# Designing a minibinder for nicotinamide-nucleotide amidase

The target is bacterial nicotinamide-nucleotide amidase.

Target sequence: MATAESCTGGLVAASITTVPGASSVFTHGFVTYANAAKAQMLGVPEDMLDMAGAVSEPVARAMAEGARARAGVDVAVAITGIAGPDGGTLEKPVGTVWFGLAGPAESLTYHKIFHGNRDEIRTQSVSFALKLLEQEGEKI

Starting binder: MEKLLSRLSPRQREAFLKAYEVGGISEEELEELVDRLEKIKSKKLRDTLFETVMRFKAARKERENQ

Folding the sequences together gives this model.
């Protein structure tokens, strides 16, 4: 499995790698904090970033699919969102997080609005990303 | 509780009890997790995800208790 992280800054990968022997199942963690990194590392189309924004359903899907393809793995999860305290809008308030989940058969996306400060939003995002990996692992 | 713990390896039981002791996971949450993970065919993936979740929940709860 692999991860593509933005607002979580590598915390999902860090959580997985606390486990001795995790390298047998986890091979790649991409930290694509800037939009250019999403395009360069994961192949997210630049026009998609311009039109939909980084925190969006199509970008989250593209990040997950890009991570899965670049890592050559069975499953990848992507996380892009607004951890705050700034950066929210009416349409995308602070706490808005999109998740991408790329598997062998299909890609899924999830939308959450978490409450709390920056740390709490990031922590909830990690918790949800781990749950998505559990769910996709059931299908493999 | 004893019945649920009997489904865990010694390493898994240790990881769970550490998380449980600090209040990071309930018995109900453990049962739900075990039921989900049993569907995963890869033992290595299943065991890694189990321990990841236990360690994460323990660490999260310890920060909350500061």

All structures and binding effects described here come from computer prediction, not laboratory measurement.

## 1. Does L37->F/T52->I weaken binding?

Prediction: Yes, severely. In the parent, our best design so far, binder L37 rests against target E134, and binder T52 nestles among target S15, I16 and L130. The variant has no reliable pose. Both swaps add bulk, so crowding is plausible, though either could be responsible.

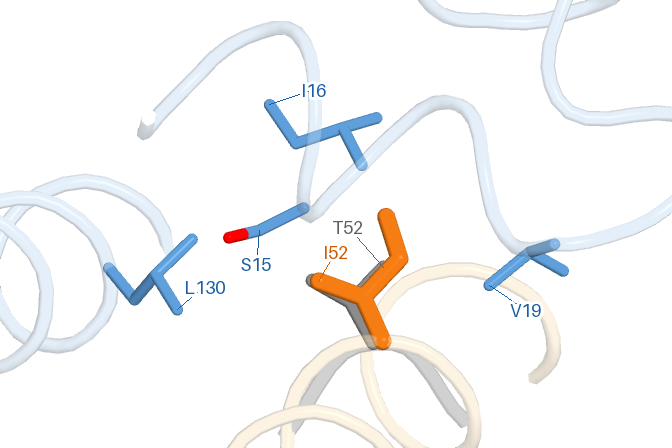
T52->I overlaid on the parent's pose near target S15, I16 and L130, with the old side chain gray, the new one orange and target residues blue. Dashes in these pictures mark polar contacts in a single prediction; the discussion ignores those that don't recur across predictions.

## 2. How would R11->K/R55->M change engagement with the target?

Prediction: It weakens engagement. Binder R55, on helix 4, hydrogen-bonds to the backbone of target T18. Methionine still touches T18 but cannot donate that bond. Binder R11 grazes target V19 and P20, while lysine makes no steady contact. A new salt bridge from binder R63 to target D119 apparently cannot compensate.

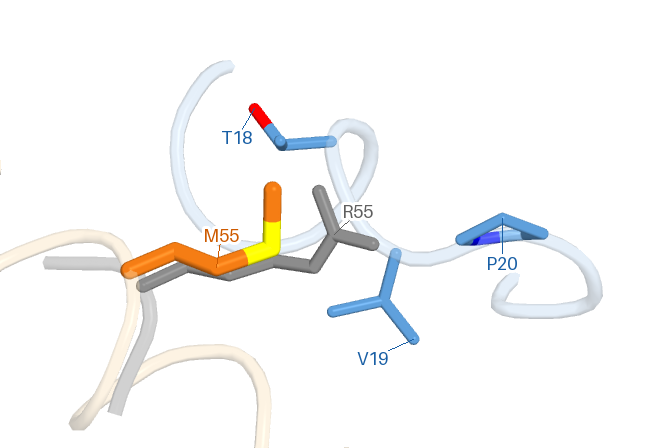
R55->M beside target T18, V19 and P20.

## 3. Does binding rise after K44->Y/R55->A?

Prediction: No, it falls. Binder position 44 only brushes target S24 and V25, as lysine or tyrosine. Alanine at 55 loses the hydrogen bond and most of the packing against target T18, making it the likelier cause.

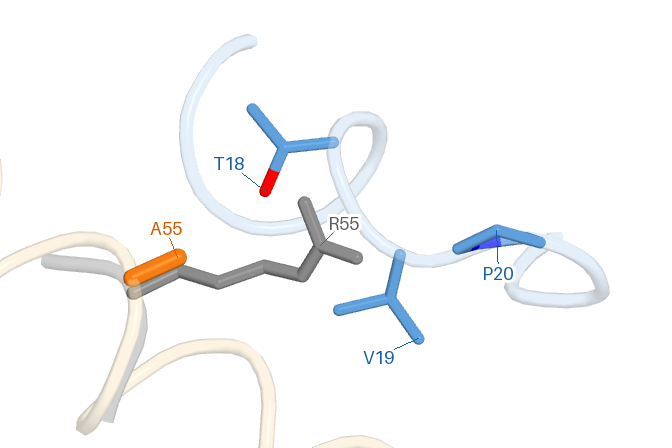
R55->A beside target T18, V19 and P20.

## 4. How does R36->K/T48->I compare with the parent?

Prediction: It binds better and becomes the parent. Binder K36 keeps the salt bridge to target E134 and adds packing against it. I48 gives up target V19 but keeps A22 and V25, nonpolar neighbors that probably suit it better than threonine. Binder R11 also gains a hydrogen bond to the backbone of target P20. Neither swap can take sole credit.

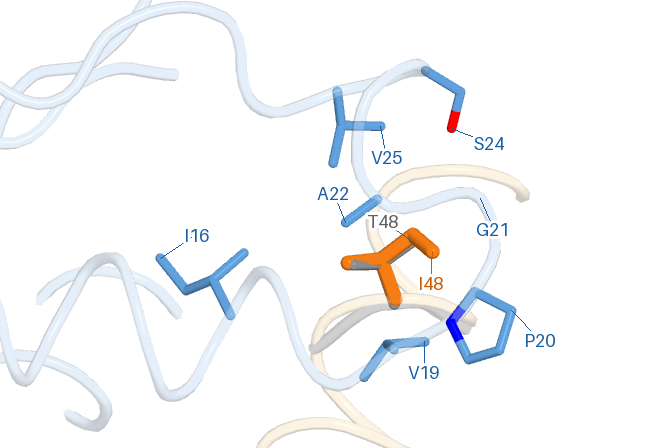
T48->I near target V19, A22 and V25.

## 5. Does K44->F/F56->H weaken binding?

Prediction: Yes, drastically, leaving no dependable pose. Binder K44 is peripheral, but F56 lies across target T123, V126, S127 and L130. A smaller, more polar histidine probably covers this helical surface poorly, although the other swap may contribute.

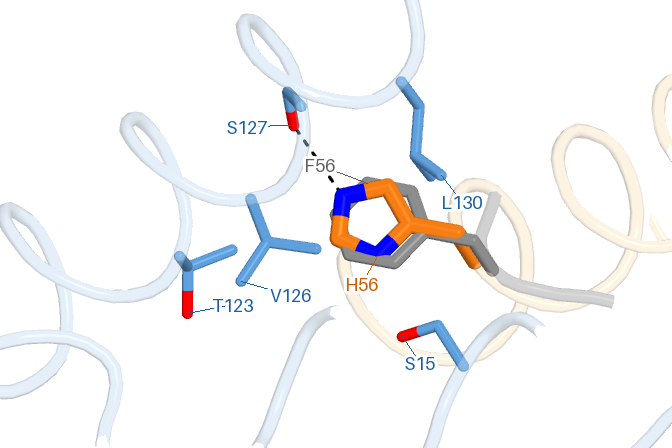
F56->H near target T123, V126, S127 and L130.

## 6. What does K36->Y/I40->V do to engagement?

Prediction: It weakens it greatly, and the pose becomes uncertain. Tyrosine lacks the charge that pairs binder K36 with target E134, and valine shortens the binder loop residue resting on target G137. Either could loosen this end of the interface.

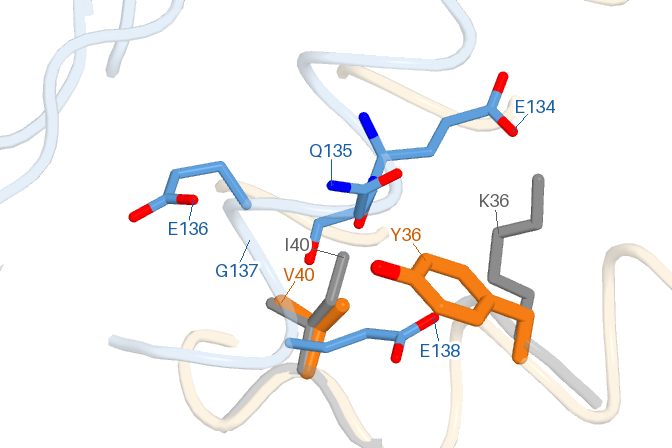
K36->Y/I40->V overlaid on the parent's pose near target E134, G137 and E138.

## 7. Does binding improve with L45->F/V53->Y?

Prediction: No, it drops sharply. Binder F45 keeps leucine's contacts with target M1, V25 and I140 and adds G137. Position 53 goes from skimming target E134 to leaning on K131. Meanwhile, binder K36 loses its packing and salt bridge with E134, suggesting that the rings displace a useful interaction.

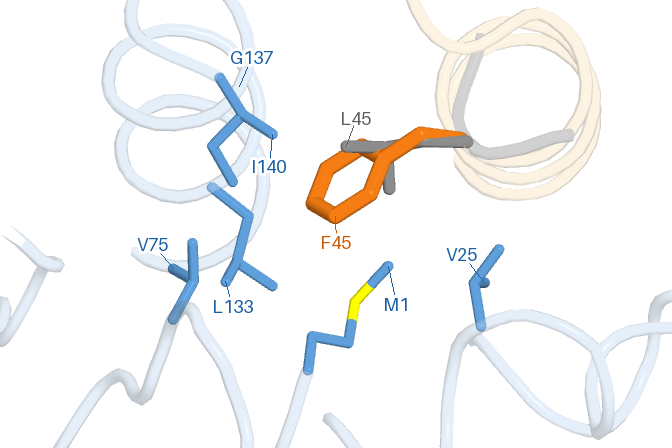
L45->F among target M1, V25, G137 and I140.

## 8. How does R60->V measure up against the parent?

Prediction: It binds better, so V60 is carried forward. Both side chains sit against target T123, and the contacts do not explain the gain. Perhaps compact valine provides the same packing without tying down a long, flexible arginine.

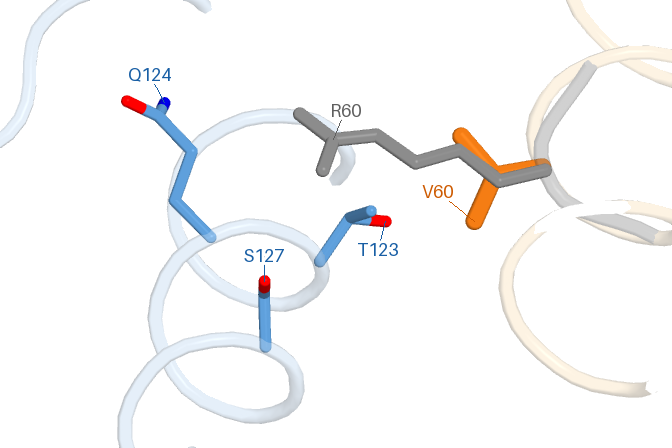
R60->V near target T123, Q124 and S127.

## 9. Does K57->R weaken binding?

Prediction: No, binding looks essentially unaffected, and the parent stays. Binder position 57 is on helix 4, but neither residue steadily touches the target, and the charge is preserved.

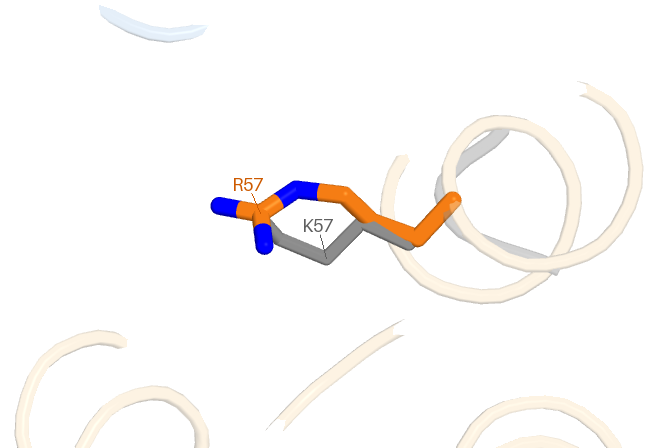
K57->R, with no target residue close enough to draw.

## 10. How would R11->K/L37->D change engagement?

Prediction: It weakens engagement substantially. Binder K11 loses arginine's bond to target P20. Aspartate at 37 abandons leucine's contact with target E134, plausibly because the two acids repel. Binder K36 also lets go of E134, and R55 loses its bond to target T18, so the disruption spreads across the interface.

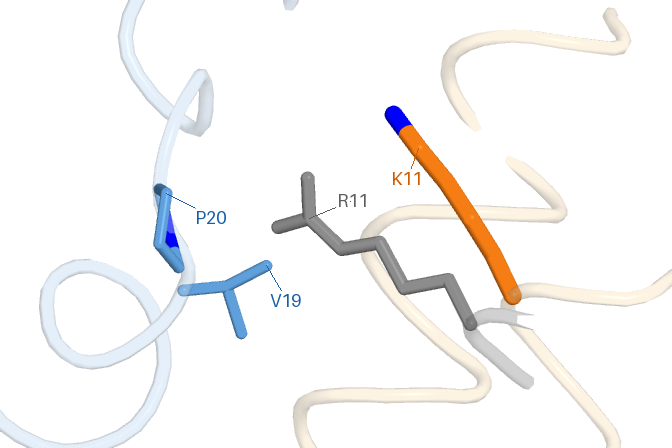
R11->K near target V19 and P20.

## 11. Does binding rise after K43->E/E51->L/R55->K?

Prediction: No, it stays about level, and the parent is kept. Binder position 43 has no steady contact either way, and L51 touches target V19 as glutamate did. K55 still lies along target T18 and V19 but loses the backbone bond. That bond may be dispensable, or another swap may offset its loss.

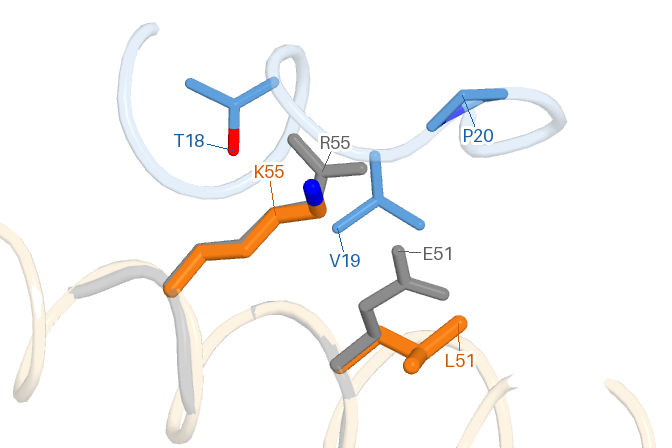
R55->K/E51->L beside target T18, V19 and P20.

## 12. How does Q12->E/T52->V/V60->K compare with the parent?

Prediction: It binds far worse, with no trustworthy pose. Binder Q12 has no steady contact to lose, while lysine puts a long, charged chain back at 60, by target T123. Valine at 52 matches threonine's size but removes its hydroxyl beside target S15, I16 and L130. Together with variant 1, this hints that threonine's polarity matters, though neither variant isolates it.

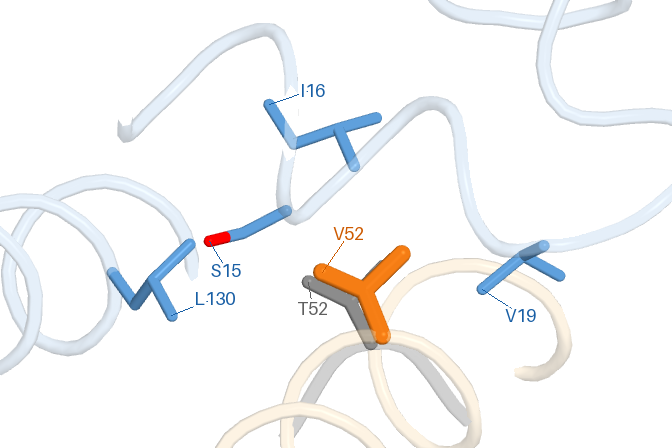
T52->V overlaid on the parent's pose near target S15, I16 and L130.

## 13. Does R11->E/K36->R weaken binding?

Prediction: Yes, it does. Binder E11 cannot donate arginine's hydrogen bond to target P20. R36 keeps the salt bridge to target E134 but shifts its packing to target K131, bringing two positive charges together. Lysine may reach the acid with less repulsion.

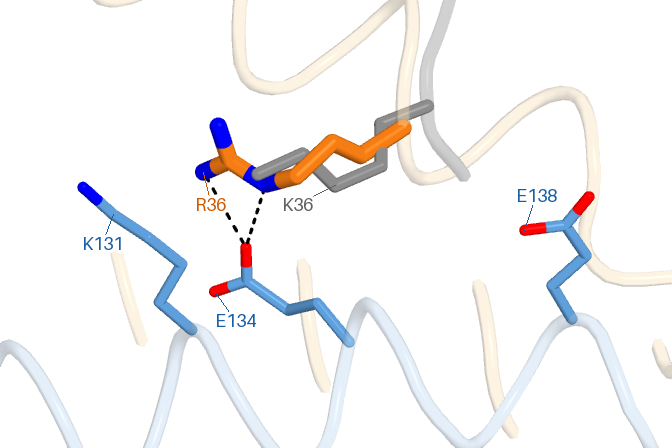
K36->R near target K131, E134 and E138.

## 14. What does E51->R/R63->F do to engagement?

Prediction: It weakens it markedly. Binder R51 retains target V19 and bonds to the P20 backbone, but binder R11 and R55 lose their bonds to P20 and T18. Three arginines may be competing around one short stretch. F63 also loses arginine's faint contact with target D119 and T123.

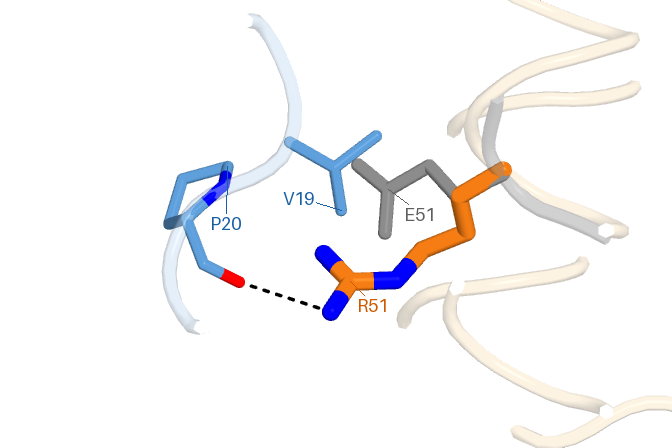
E51->R beside target V19 and P20.

## 15. Does binding improve with K39->H/E51->I?

Prediction: No, it declines. Binder H39 still touches target E138, I51 still touches target V19, and I48 even gains V19, so the contacts offer no clear explanation. Mostly neutral histidine may suit E138 less than lysine does, and isoleucine's early branching may sit awkwardly in the helix.

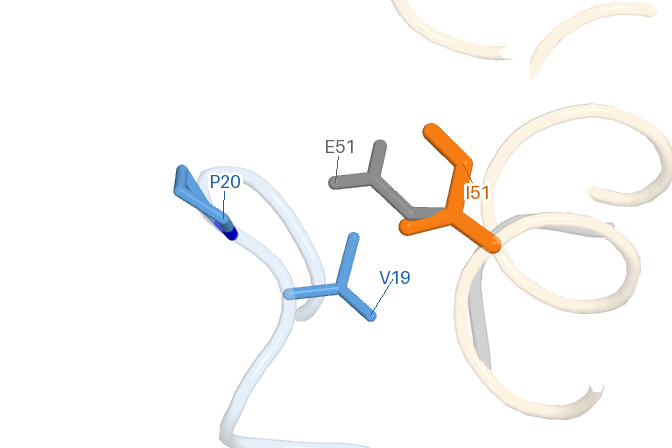
E51->I beside target V19 and P20.

## 16. How does L30->A/I48->L/E51->L measure up against the parent?

Prediction: It binds better, and all three swaps are carried forward. Binder I48 touches target A22 and V25, while L48 also reaches M1, I16 and V19, as binder L45 loosens its hold on M1. L51 offers V19 a nonpolar partner, and position 30 has no steady contact either way. Leucine's broader fit at 48 is the likeliest explanation, though it is not tested alone.

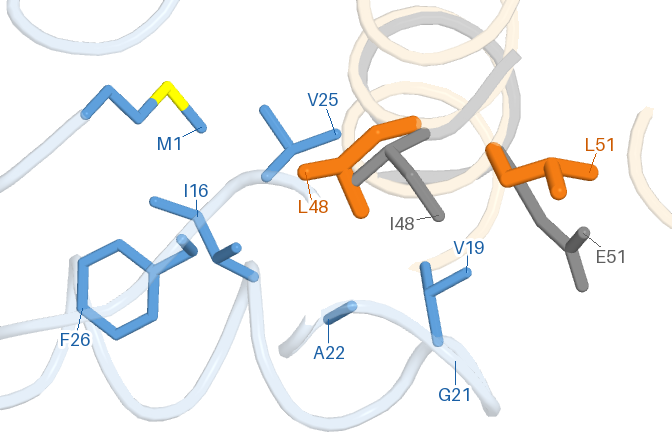
I48->L/E51->L near target M1, I16, V19, A22 and V25.

## 17. Does L48->F weaken binding?

Prediction: Yes, severely, and no convincing pose remains. This single swap shows that being hydrophobic is not enough at binder position 48. The hollow lined by target M1, I16, V19, A22 and V25 accommodates leucine but appears too tight for a rigid ring.

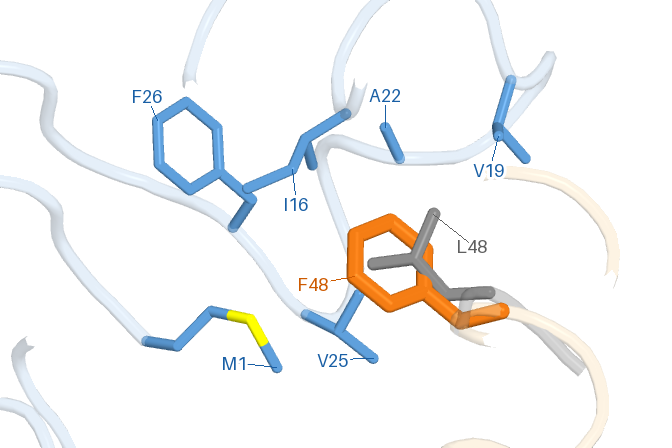
L48->F among target M1, I16, V19, A22 and V25.

## 18. How would I40->L/L45->F change engagement?

Prediction: It weakens engagement greatly. Binder L40 preserves the contacts with target G137 and E138. Whereas L45 only grazes the target, F45 presses against its M1, V25, V75, G137 and I140, and binder L48 loses M1. As in variant 7, phenylalanine here may gain contacts at its neighbors' expense.

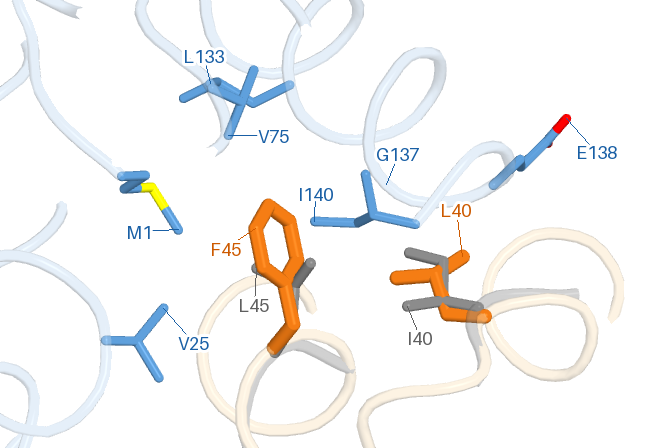
L45->F/I40->L near target M1, V25, G137, E138 and I140.

## 19. Does binding rise after K44->E/L48->Y/R63->F?

Prediction: No, it plunges, and the pose is unreliable. Binder K44 sits at the edge, near target S24 and V25, and F63 cannot make arginine's hydrogen bond to target T123. Tyrosine at 48 is the main suspect, since phenylalanine alone is so disruptive in that hollow.

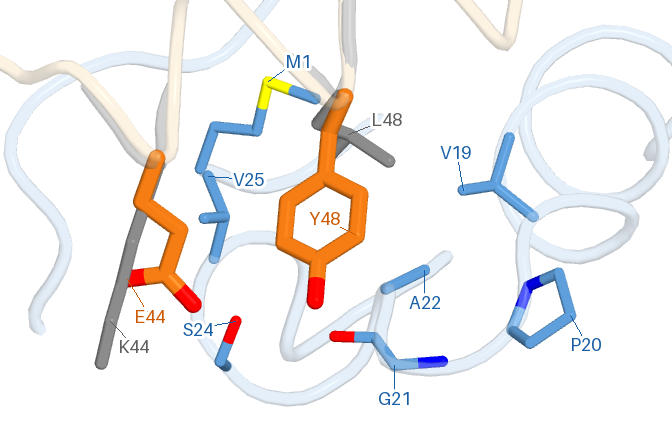
L48->Y/K44->E overlaid on the parent's pose near target V19, A22, S24 and V25.

## What this target wants from a binder

The best design is variant 16, predicted to bind far better than the start, with a confidently modelled interface. Relative to the start, it carries L30->A/R36->K/T48->L/E51->L/R60->V.

Final binder: MEKLLSRLSPRQREAFLKAYEVGGISEEEAEELVDKLEKIKSKKLRDLLFLTVMRFKAAVKERENQ

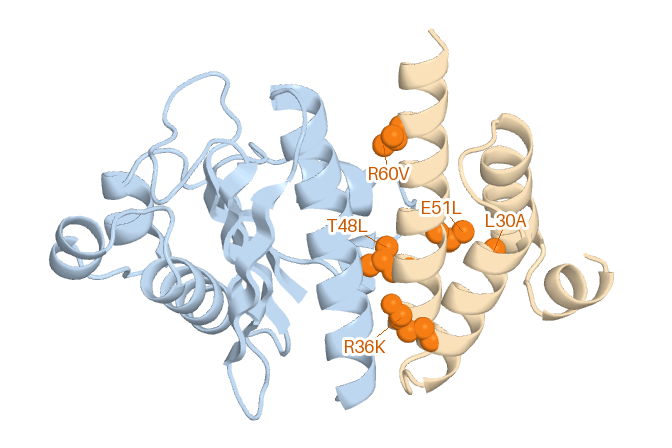
The final complex, with the target pale blue, the binder pale orange and side chains that differ from the start as orange spheres.

The predictions favor close-fitting, mostly nonpolar side chains along binder helix 4. These are L48 in the hollow between target M1, I16, V19, A22 and V25, L49 against L133 and E134, L51 on V19, F56 across the helix from T123 to L130, and compact V60 on T123. Threonine remains preferred at binder position 52, beside target S15, I16 and L130.

Around this core, they favor binder K36 pairing with target E134, flanked by L33 and L37, with K39 and I40 against target E138. Binder R11 and R63 supply hydrogen bonds to target P20 and T123. Position 55 appears to suit a long, positive side chain along target T18, even though the final model lacks its backbone bond.

The predictions argue against aromatic rings at binder positions 45 and 48, an acid at 37 and added arginine at 51. Only the gain from R60->V and the loss from L48->F are pinned to single swaps, so the other preferences remain inferences from combined changes or retained contacts.